# Replacements in a minibinder against a bacterial lumazine-binding protein

The binder covers a surface of a bacterial lumazine-binding protein made of one helix, neighbouring strands and the loops around them. Valines and aromatic rings offer nonpolar contact there, alongside several polar and acidic side chains.

Target sequence: MTNTTYVQEYHAIVEVLSKYNEGGKKADSTIMRPAFSSQATIFGVDVDNKLTGGPIQGLFDVIDNVFHPSPEAKAAIARIDIVGTAASARIDTDDISGFRFTDFFNLLKVEGKWTVVSKIYHTHPSA

Starting binder, 65 residues: FKLIEKLGEHFAHFAEKEGISLKEALEIVLELMQDPYIDSVFGEMLSKEEVEELKREMREYIKNN

This is the structural model for those sequences.
């Protein structure tokens, strides 16, 4: 493994997360798919306080079939923590297909590339 | 078809992107809603009662078009 600096790893992770943000904004899963492991999962708690989610393909189906382009959407990467080949991140998103989200991501550096392996989320009440 | 119209941007975008009719788009979405995760996404946009009414509207639209 090459020795990389924190700044280099940080920017690599930001680039990966930007694919998620852009894919959601454009309602196009092909833009965000490269950010995710094919083995990734998505989970949250539904309106009945029950666990919901599963394989990441469910997110891609929602992006492609339920979301619409949201040029007004705004996202903030609120936190990135990096330790070795593991990282976590938080993104808050407003005005994306009528939703407001907080997303927590877990990432691994696999064969030199940061990839999301887990996303959990909270859907904020509508304004 | 009050709820279909309420979510019009969602369905119109999908139909336009895929080059399919509204009927065909609703058929696909209704099938996807059998997945509890996808159903829960609609439950975040609508009330639980409205999600069930949306499904009834979709089925009726599909049958009549």

Helix 1 of the binder lies against the target's Asp64 to Pro69 stretch. Helix 3 meets target Thr52, Val62, Val66, Phe99, Tyr121 and Thr123, while helices 2 and 4 contribute less. All structures and binding changes here are computed, not measured. Each mutant is made from the best design so far and compared with it, and every replacement is in the binder.

## Phe14 to Asn and Glu44 to Phe

Problem: What is the predicted effect of Phe14 to Asn with Glu44 to Phe on binding?

Solution: Unfavourable: predicted binding suffers, and the pair is dropped. Phe14 rests against target Asn65, and Glu44 hydrogen-bonds to target Thr123, which phenylalanine cannot do. The mutant cannot be placed reliably on the target, so its contacts are unknown.

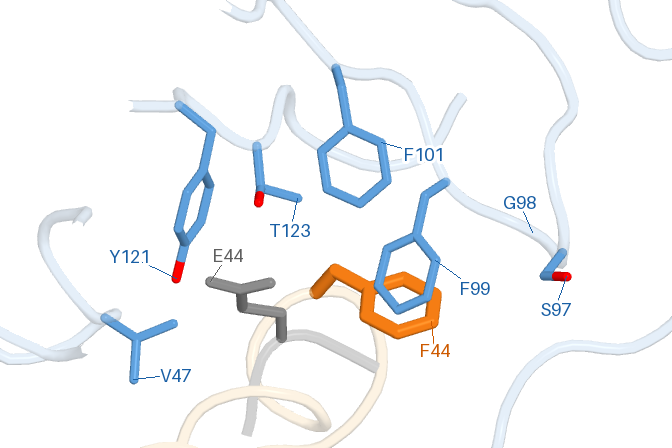
Glu44 to Phe, overlaid on the earlier pose near target Phe99, Tyr121 and Thr123, with the old side chain gray, the new one orange and target residues blue. Each close-up shows one of several predicted models, with close polar atoms joined by dashes; a bond that most other predictions lack is treated as absent in the text.

## Glu9 to Asp and Lys48 to Ala

Problem: Does Glu9 to Asp with Lys48 to Ala reduce the binder's hold?

Solution: No, the predicted hold is essentially unaffected, and the starting design stays. The shorter Asp9 still touches target His68. Ala48 gives up the salt bridge to target Asp48, while binder Glu44 loses its hydrogen bond to target Thr123 and gains contact with target Phe99. Neither polar link appears essential.

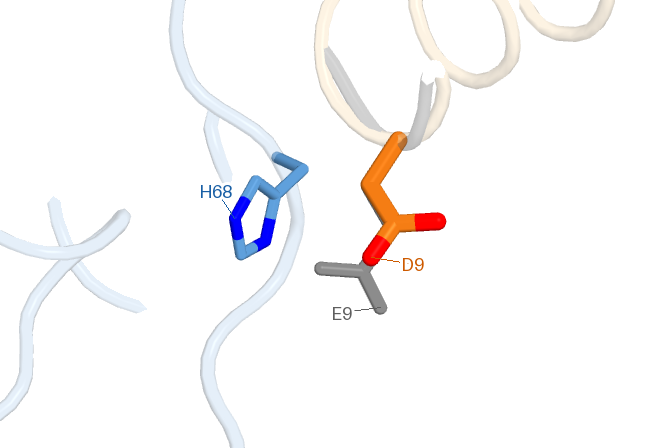
Glu9 to Asp beside target His68.

## Glu9 to Asp and Glu44 to Arg

Problem: If the binder carries Glu9 to Asp and Glu44 to Arg, does binding get stronger?

Solution: No, it is predicted to weaken, so neither is kept. The mutant's placement is uncertain. Since Asp9 is tolerated in the previous mutant, suspicion falls on Arg44, which puts a long, positive side chain where an acid meets target Thr123.

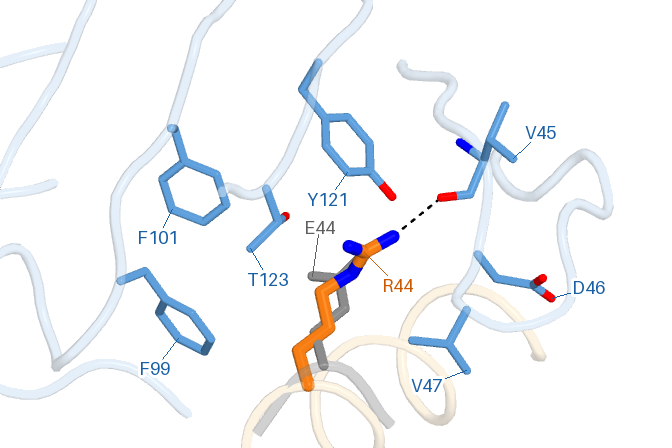
Glu44 to Arg near target Val47, Phe99 and Thr123.

## Glu9 to Ile and Ser40 to Gly

Problem: Compared with the best design so far, does Glu9 to Ile with Ser40 to Gly improve binding?

Solution: No, modelled binding declines, and both are set aside. Glu9 touches target His68 and Ser40 hydrogen-bonds to target Thr52, but no dependable structure shows what replaces these contacts. Glycine lacks the hydroxyl and tends to loosen helices, which may contribute.

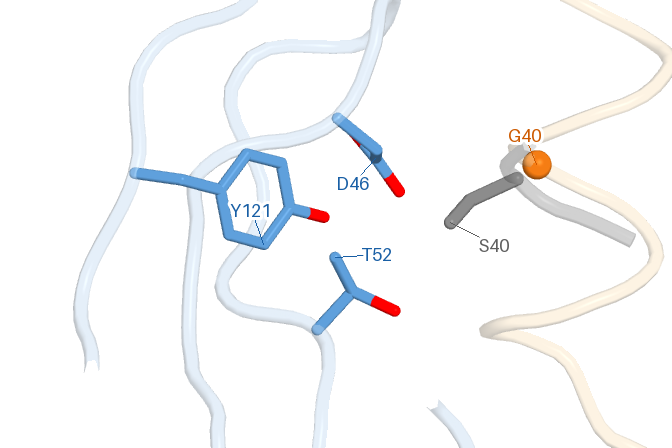
Ser40 to Gly near target Asp46, Thr52 and Tyr121.

## His10 to Tyr and Val41 to Ile

Problem: Which binds more strongly, the mutant with His10 to Tyr and Val41 to Ile or the best design so far?

Solution: The best design so far is predicted to, and it stays. His10 hydrogen-bonds to the backbone of target Val66, and Val41 sits against target Val62 and Phe99. Both replacements add bulk and might crowd these sites, though the mutant's position is too uncertain to tell.

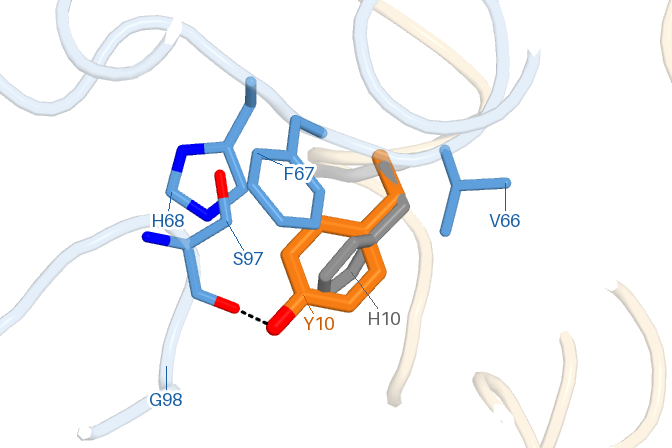
His10 to Tyr near target Val66, His68 and Ser97.

## His13 to Leu and Tyr37 to Ile

Problem: Do His13 to Leu and Tyr37 to Ile make this a weaker binder?

Solution: Yes, a much weaker one by prediction, and the pair is discarded. His13 lies against target Ala27, His68 and Pro69, while Tyr37 spans target Gly53, Gly58, Val62 and Tyr121. No clear binding arrangement emerges. Branched side chains may cover these surfaces less well than flat rings do.

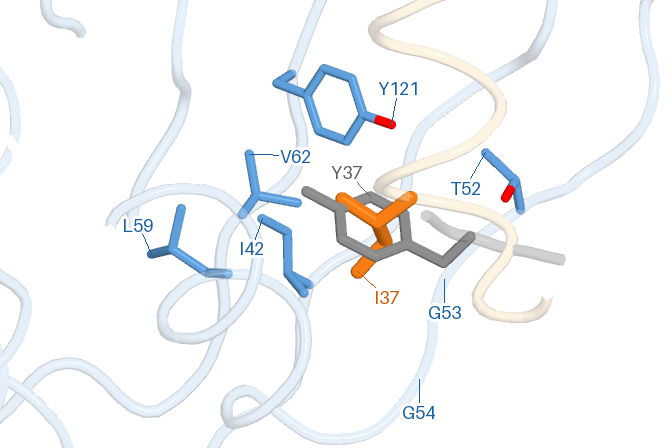
Tyr37 to Ile near target Gly53, Val62 and Tyr121.

## Glu9 to Lys and Phe14 to Leu

Problem: How do Glu9 to Lys and Phe14 to Leu affect binding?

Solution: Very favourably: predicted binding improves greatly, and both are carried forward. Lys9 still meets target His68, and Leu14 still meets target Asn65. Binder His13 loses contact with target Ala27, and binder Lys17 loses its salt bridge to target Asp64, so the contacts do not explain the gain. A positive charge may suit this acidic target, or leucine may fit more easily, but neither is tested alone.

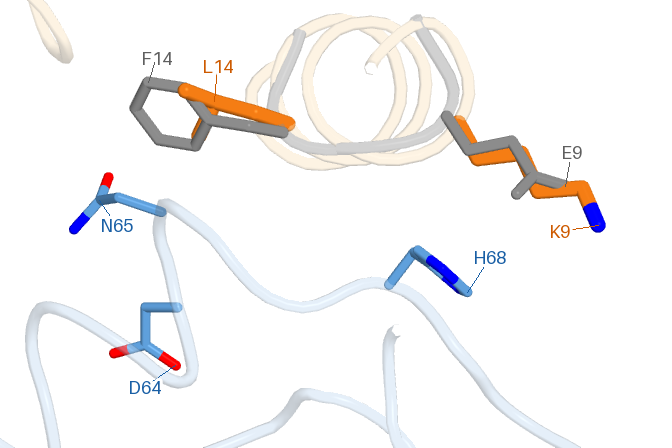
Phe14 to Leu and Glu9 to Lys with target Asp64, Asn65 and His68.

## Leu32 to Gly and Tyr37 to Phe

Problem: Does Leu32 to Gly with Tyr37 to Phe loosen the hold on the target?

Solution: Yes, the computed hold is greatly reduced, and neither is kept. Phe37 retains the tyrosine's partners and adds target Ile42 and Thr52. However, Gly32 no longer reaches target Asn65, and binder Leu14 loses it too. Uncovering Asn65 or destabilising helix 2 could be responsible, as could removing the tyrosine hydroxyl.

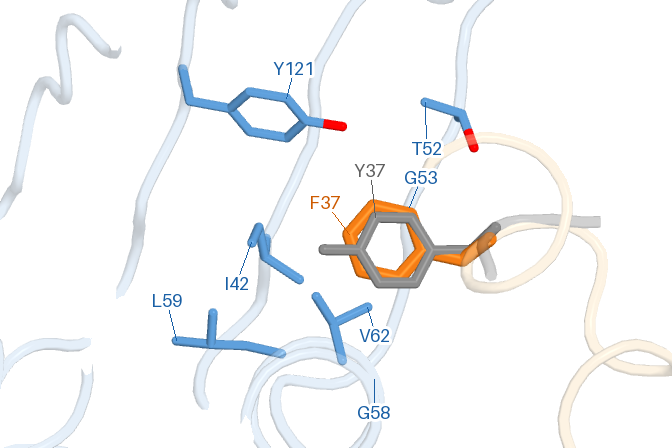
Tyr37 to Phe among target Ile42, Thr52, Val62 and Tyr121.

## Leu14 to Val and Ile28 to Met

Problem: With Leu14 to Val and Ile28 to Met, does binding strengthen?

Solution: No, it is expected to weaken sharply, so the pair is dropped. Val14 still touches target Asn65, and Met28, like the isoleucine, only grazes it. These similar contacts leave the loss unexplained, although valine's poorer fit to a helical backbone is one possibility.

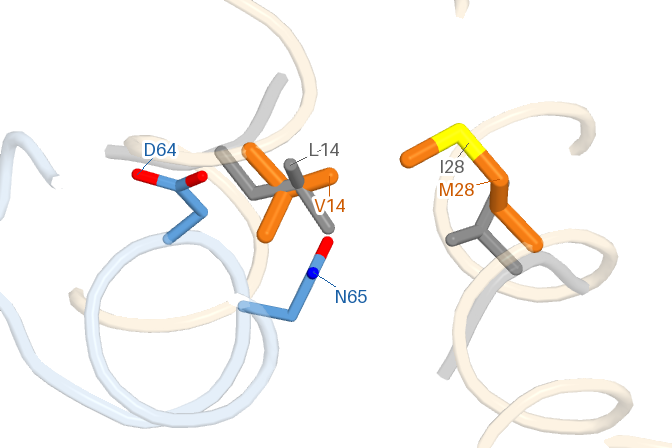
Leu14 to Val and Ile28 to Met near target Asp64 and Asn65.

## His10 to Val and Phe42 to Tyr

Problem: Does the mutant with His10 to Val and Phe42 to Tyr improve on the best design so far?

Solution: No, predicted binding declines steeply, and it is set aside. Val10 touches target Val66 but loses the hydrogen bond to its backbone, along with contact with target His68 and Ser97. Tyr42 stays against target Val66. The missing hydrogen bond is a plausible cause, though the added hydroxyl beside a nonpolar patch may also matter.

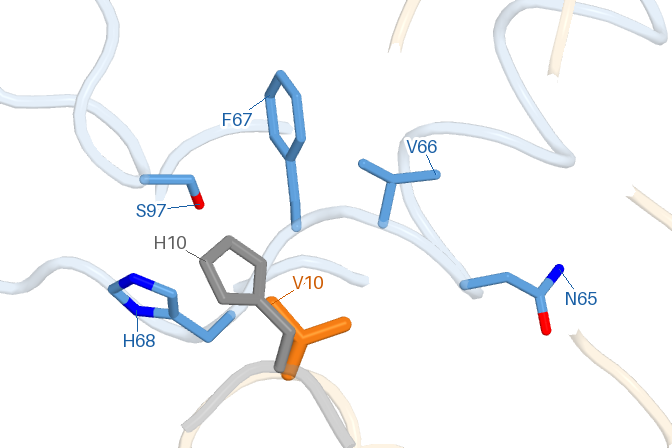
His10 to Val near target Val66, His68 and Ser97.

## His10 to Arg and Asn64 to Glu

Problem: How does His10 to Arg with Asn64 to Glu rank against the best design so far?

Solution: The mutant appears stronger in the prediction, and both replacements are carried forward. Arg10 keeps the hydrogen bond to the backbone of target Val66 and adds bonds to the backbone and side chain of target Ser97. Binder Leu32 also gains contact with target Asp61. Binder position 64 has no lasting contact before or after, so arginine's reach and hydrogen-bond donors offer a likely explanation, though the pair is not separated.

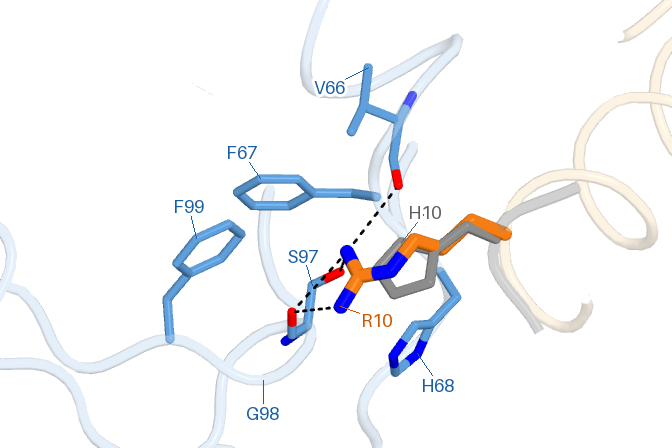
His10 to Arg with target Val66, His68 and Ser97.

## Ser40 to Lys and Phe42 to Val

Problem: Is the binder weaker with Ser40 to Lys and Phe42 to Val?

Solution: Yes, far weaker as modelled, and neither is retained. The mutant has no trustworthy placement. Lysine may be too long for serine's spot against target Thr52, and valine may be too short to cover target Val66 as the ring does.

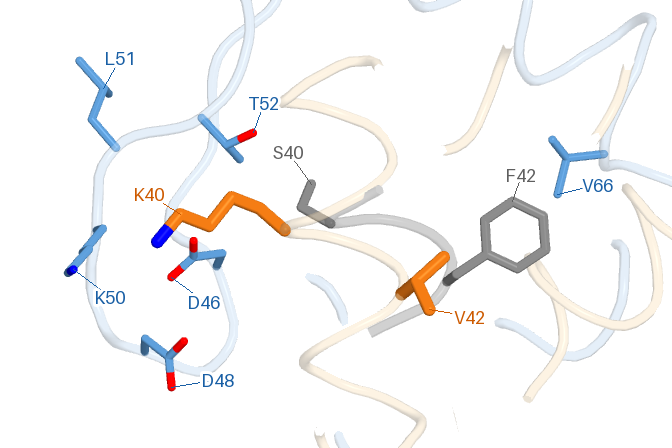
Ser40 to Lys and Phe42 to Val, overlaid on the earlier pose near target Asp46, Thr52 and Val66.

## Glu44 to Asp and Lys48 to Ala

Problem: What effect does Glu44 to Asp with Lys48 to Ala have?

Solution: Neutral: predicted binding is about the same, and the best design so far stands. Asp44 keeps the contact with target Thr123 and adds a hydrogen bond, while Ala48 loses the salt bridge to target Asp48. Binder Ile38 and Val41 gain contact with target Val62 and Phe99, respectively. The bridge again looks dispensable, although gains could be masking its loss.

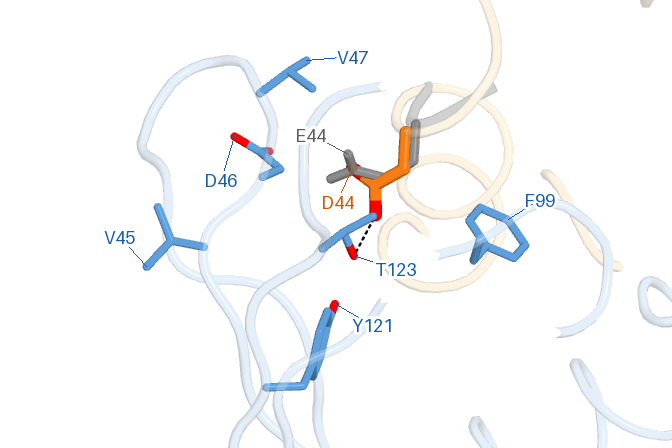
Glu44 to Asp near target Phe99, Tyr121 and Thr123.

## Tyr37 to Asn and Glu44 to Met

Problem: Do Tyr37 to Asn and Glu44 to Met reduce the hold?

Solution: Yes, the predicted hold drops greatly, and the pair is discarded. Asn37 hydrogen-bonds to target Thr52 and the backbone of target Gly53, but leaves target Gly58, Val62 and Tyr121. Met44 touches target Phe99 as well as Thr123. The new contacts probably cannot make up for the ring's broad coverage.

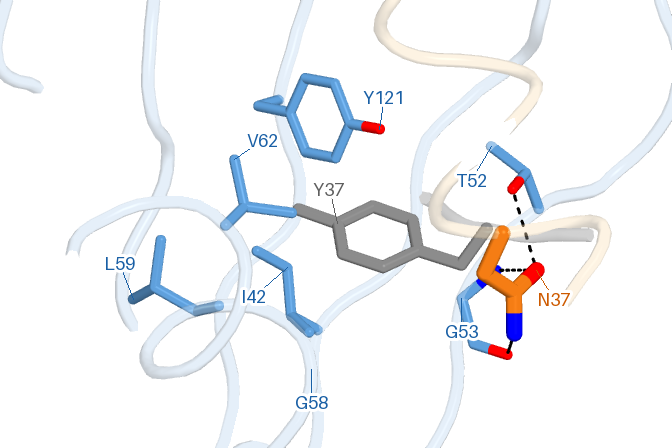
Tyr37 to Asn among target Thr52, Gly53, Val62 and Tyr121.

## Leu32 to Phe and Ser40 to Ala

Problem: If the binder carries Leu32 to Phe and Ser40 to Ala, does it bind more strongly?

Solution: No, computed binding weakens greatly, so neither is kept. Phe32 meets target Asp61 and Asn65 as leucine does, while Ala40 loses the hydrogen bond to target Thr52 and only brushes it. Every mutant lacking Ser40 fares worse, which suggests that its hydroxyl matters, though each carries a second replacement.

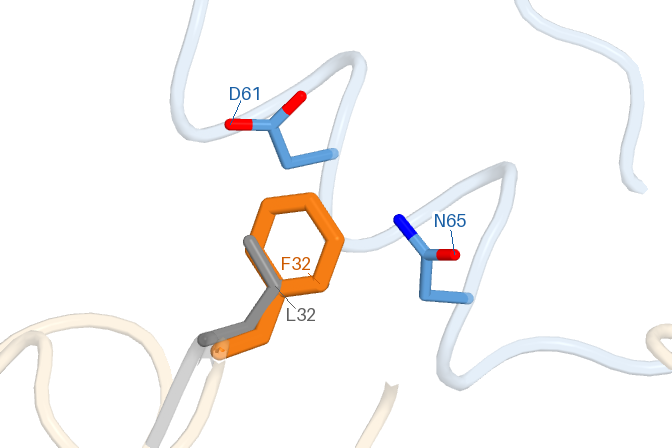
Leu32 to Phe beside target Asp61 and Asn65.

## Lys17 to Glu and Ile28 to Val

Problem: Relative to the best design so far, does Lys17 to Glu with Ile28 to Val improve binding?

Solution: No, predicted binding falls a long way, and both are dropped. Lys17 forms a salt bridge and a backbone hydrogen bond with target Asp64, whereas Ile28 hardly reaches target Asn65. The mutant's contacts are unresolved, but repulsion between Glu17 and the target's aspartate is a reasonable inference.

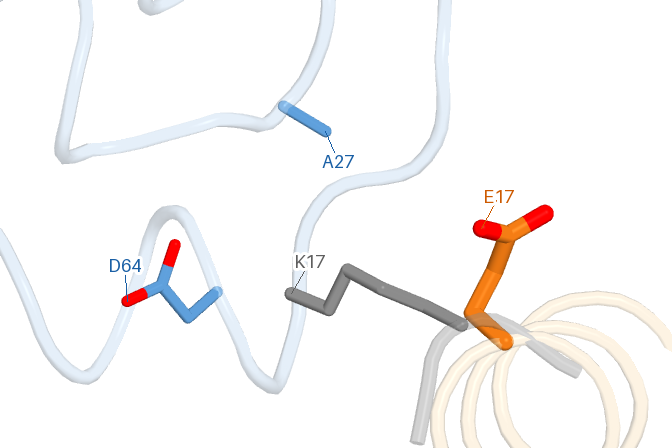
Lys17 to Glu near target Ala27 and Asp64.

## Lys9 to Met and Phe42 to Lys

Problem: Which binds more strongly, the best design so far or the mutant with Lys9 to Met and Phe42 to Lys?

Solution: The best design so far, by a wide predicted margin, so it stays. Lys9 lies against target His68 and Phe42 against target Val66, and the mutant settles into no convincing position. Placing a charge against that valine is probably costly, and losing the charge at binder position 9 may add to the cost.

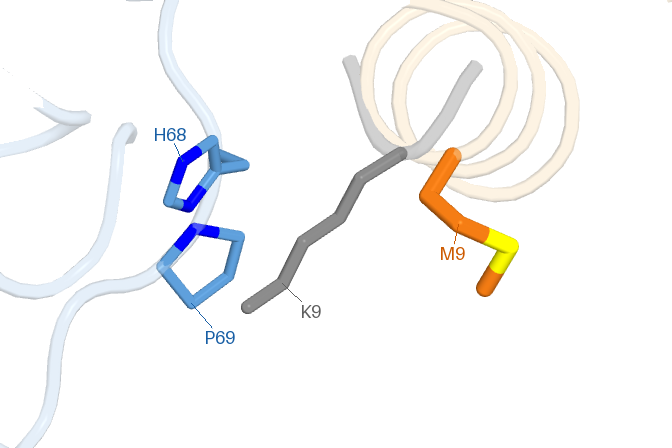
Lys9 to Met, overlaid on the earlier pose beside target His68 and Pro69.

## What this target wants from a binder

The best design overall carries Glu9 to Lys, His10 to Arg, Phe14 to Leu and Asn64 to Glu. It is predicted to bind far better than the starting design, with a confidently modelled interface.

Final sequence: FKLIEKLGKRFAHLAEKEGISLKEALEIVLELMQDPYIDSVFGEMLSKEEVEELKREMREYIKEN

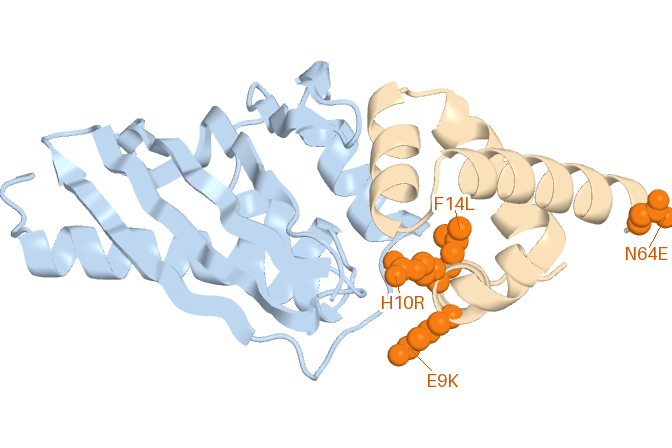
The whole final complex, with the target pale blue, the binder pale orange and side chains that differ from the start as orange spheres.

On binder helix 1, the predictions favour a long hydrogen-bond donor, Arg10, reaching target Val66 and Ser97, and a positive Lys17 facing target Asp64. Lys9 and His13 flank target His68, while the medium-sized, nonpolar Leu14 and helix 2's Leu32 cover target Asn65.

On helix 3, they favour an aromatic Tyr37 across target Gly53, Gly58, Val62 and Tyr121, and the small hydroxyl side chain of Ser40 at target Thr52. Nonpolar Val41, Phe42 and Met45 meet target Val62, Val66 and Phe99. Either acid serves at binder position 44, and binder Lys48 appears optional.

Because replacements come in pairs, individual preferences remain inferences. The predictions argue against removing the binder's rings at 37 and 42, losing its hydroxyl at 40, reversing its charge at 17 or 44, or putting glycine at its helical contact positions.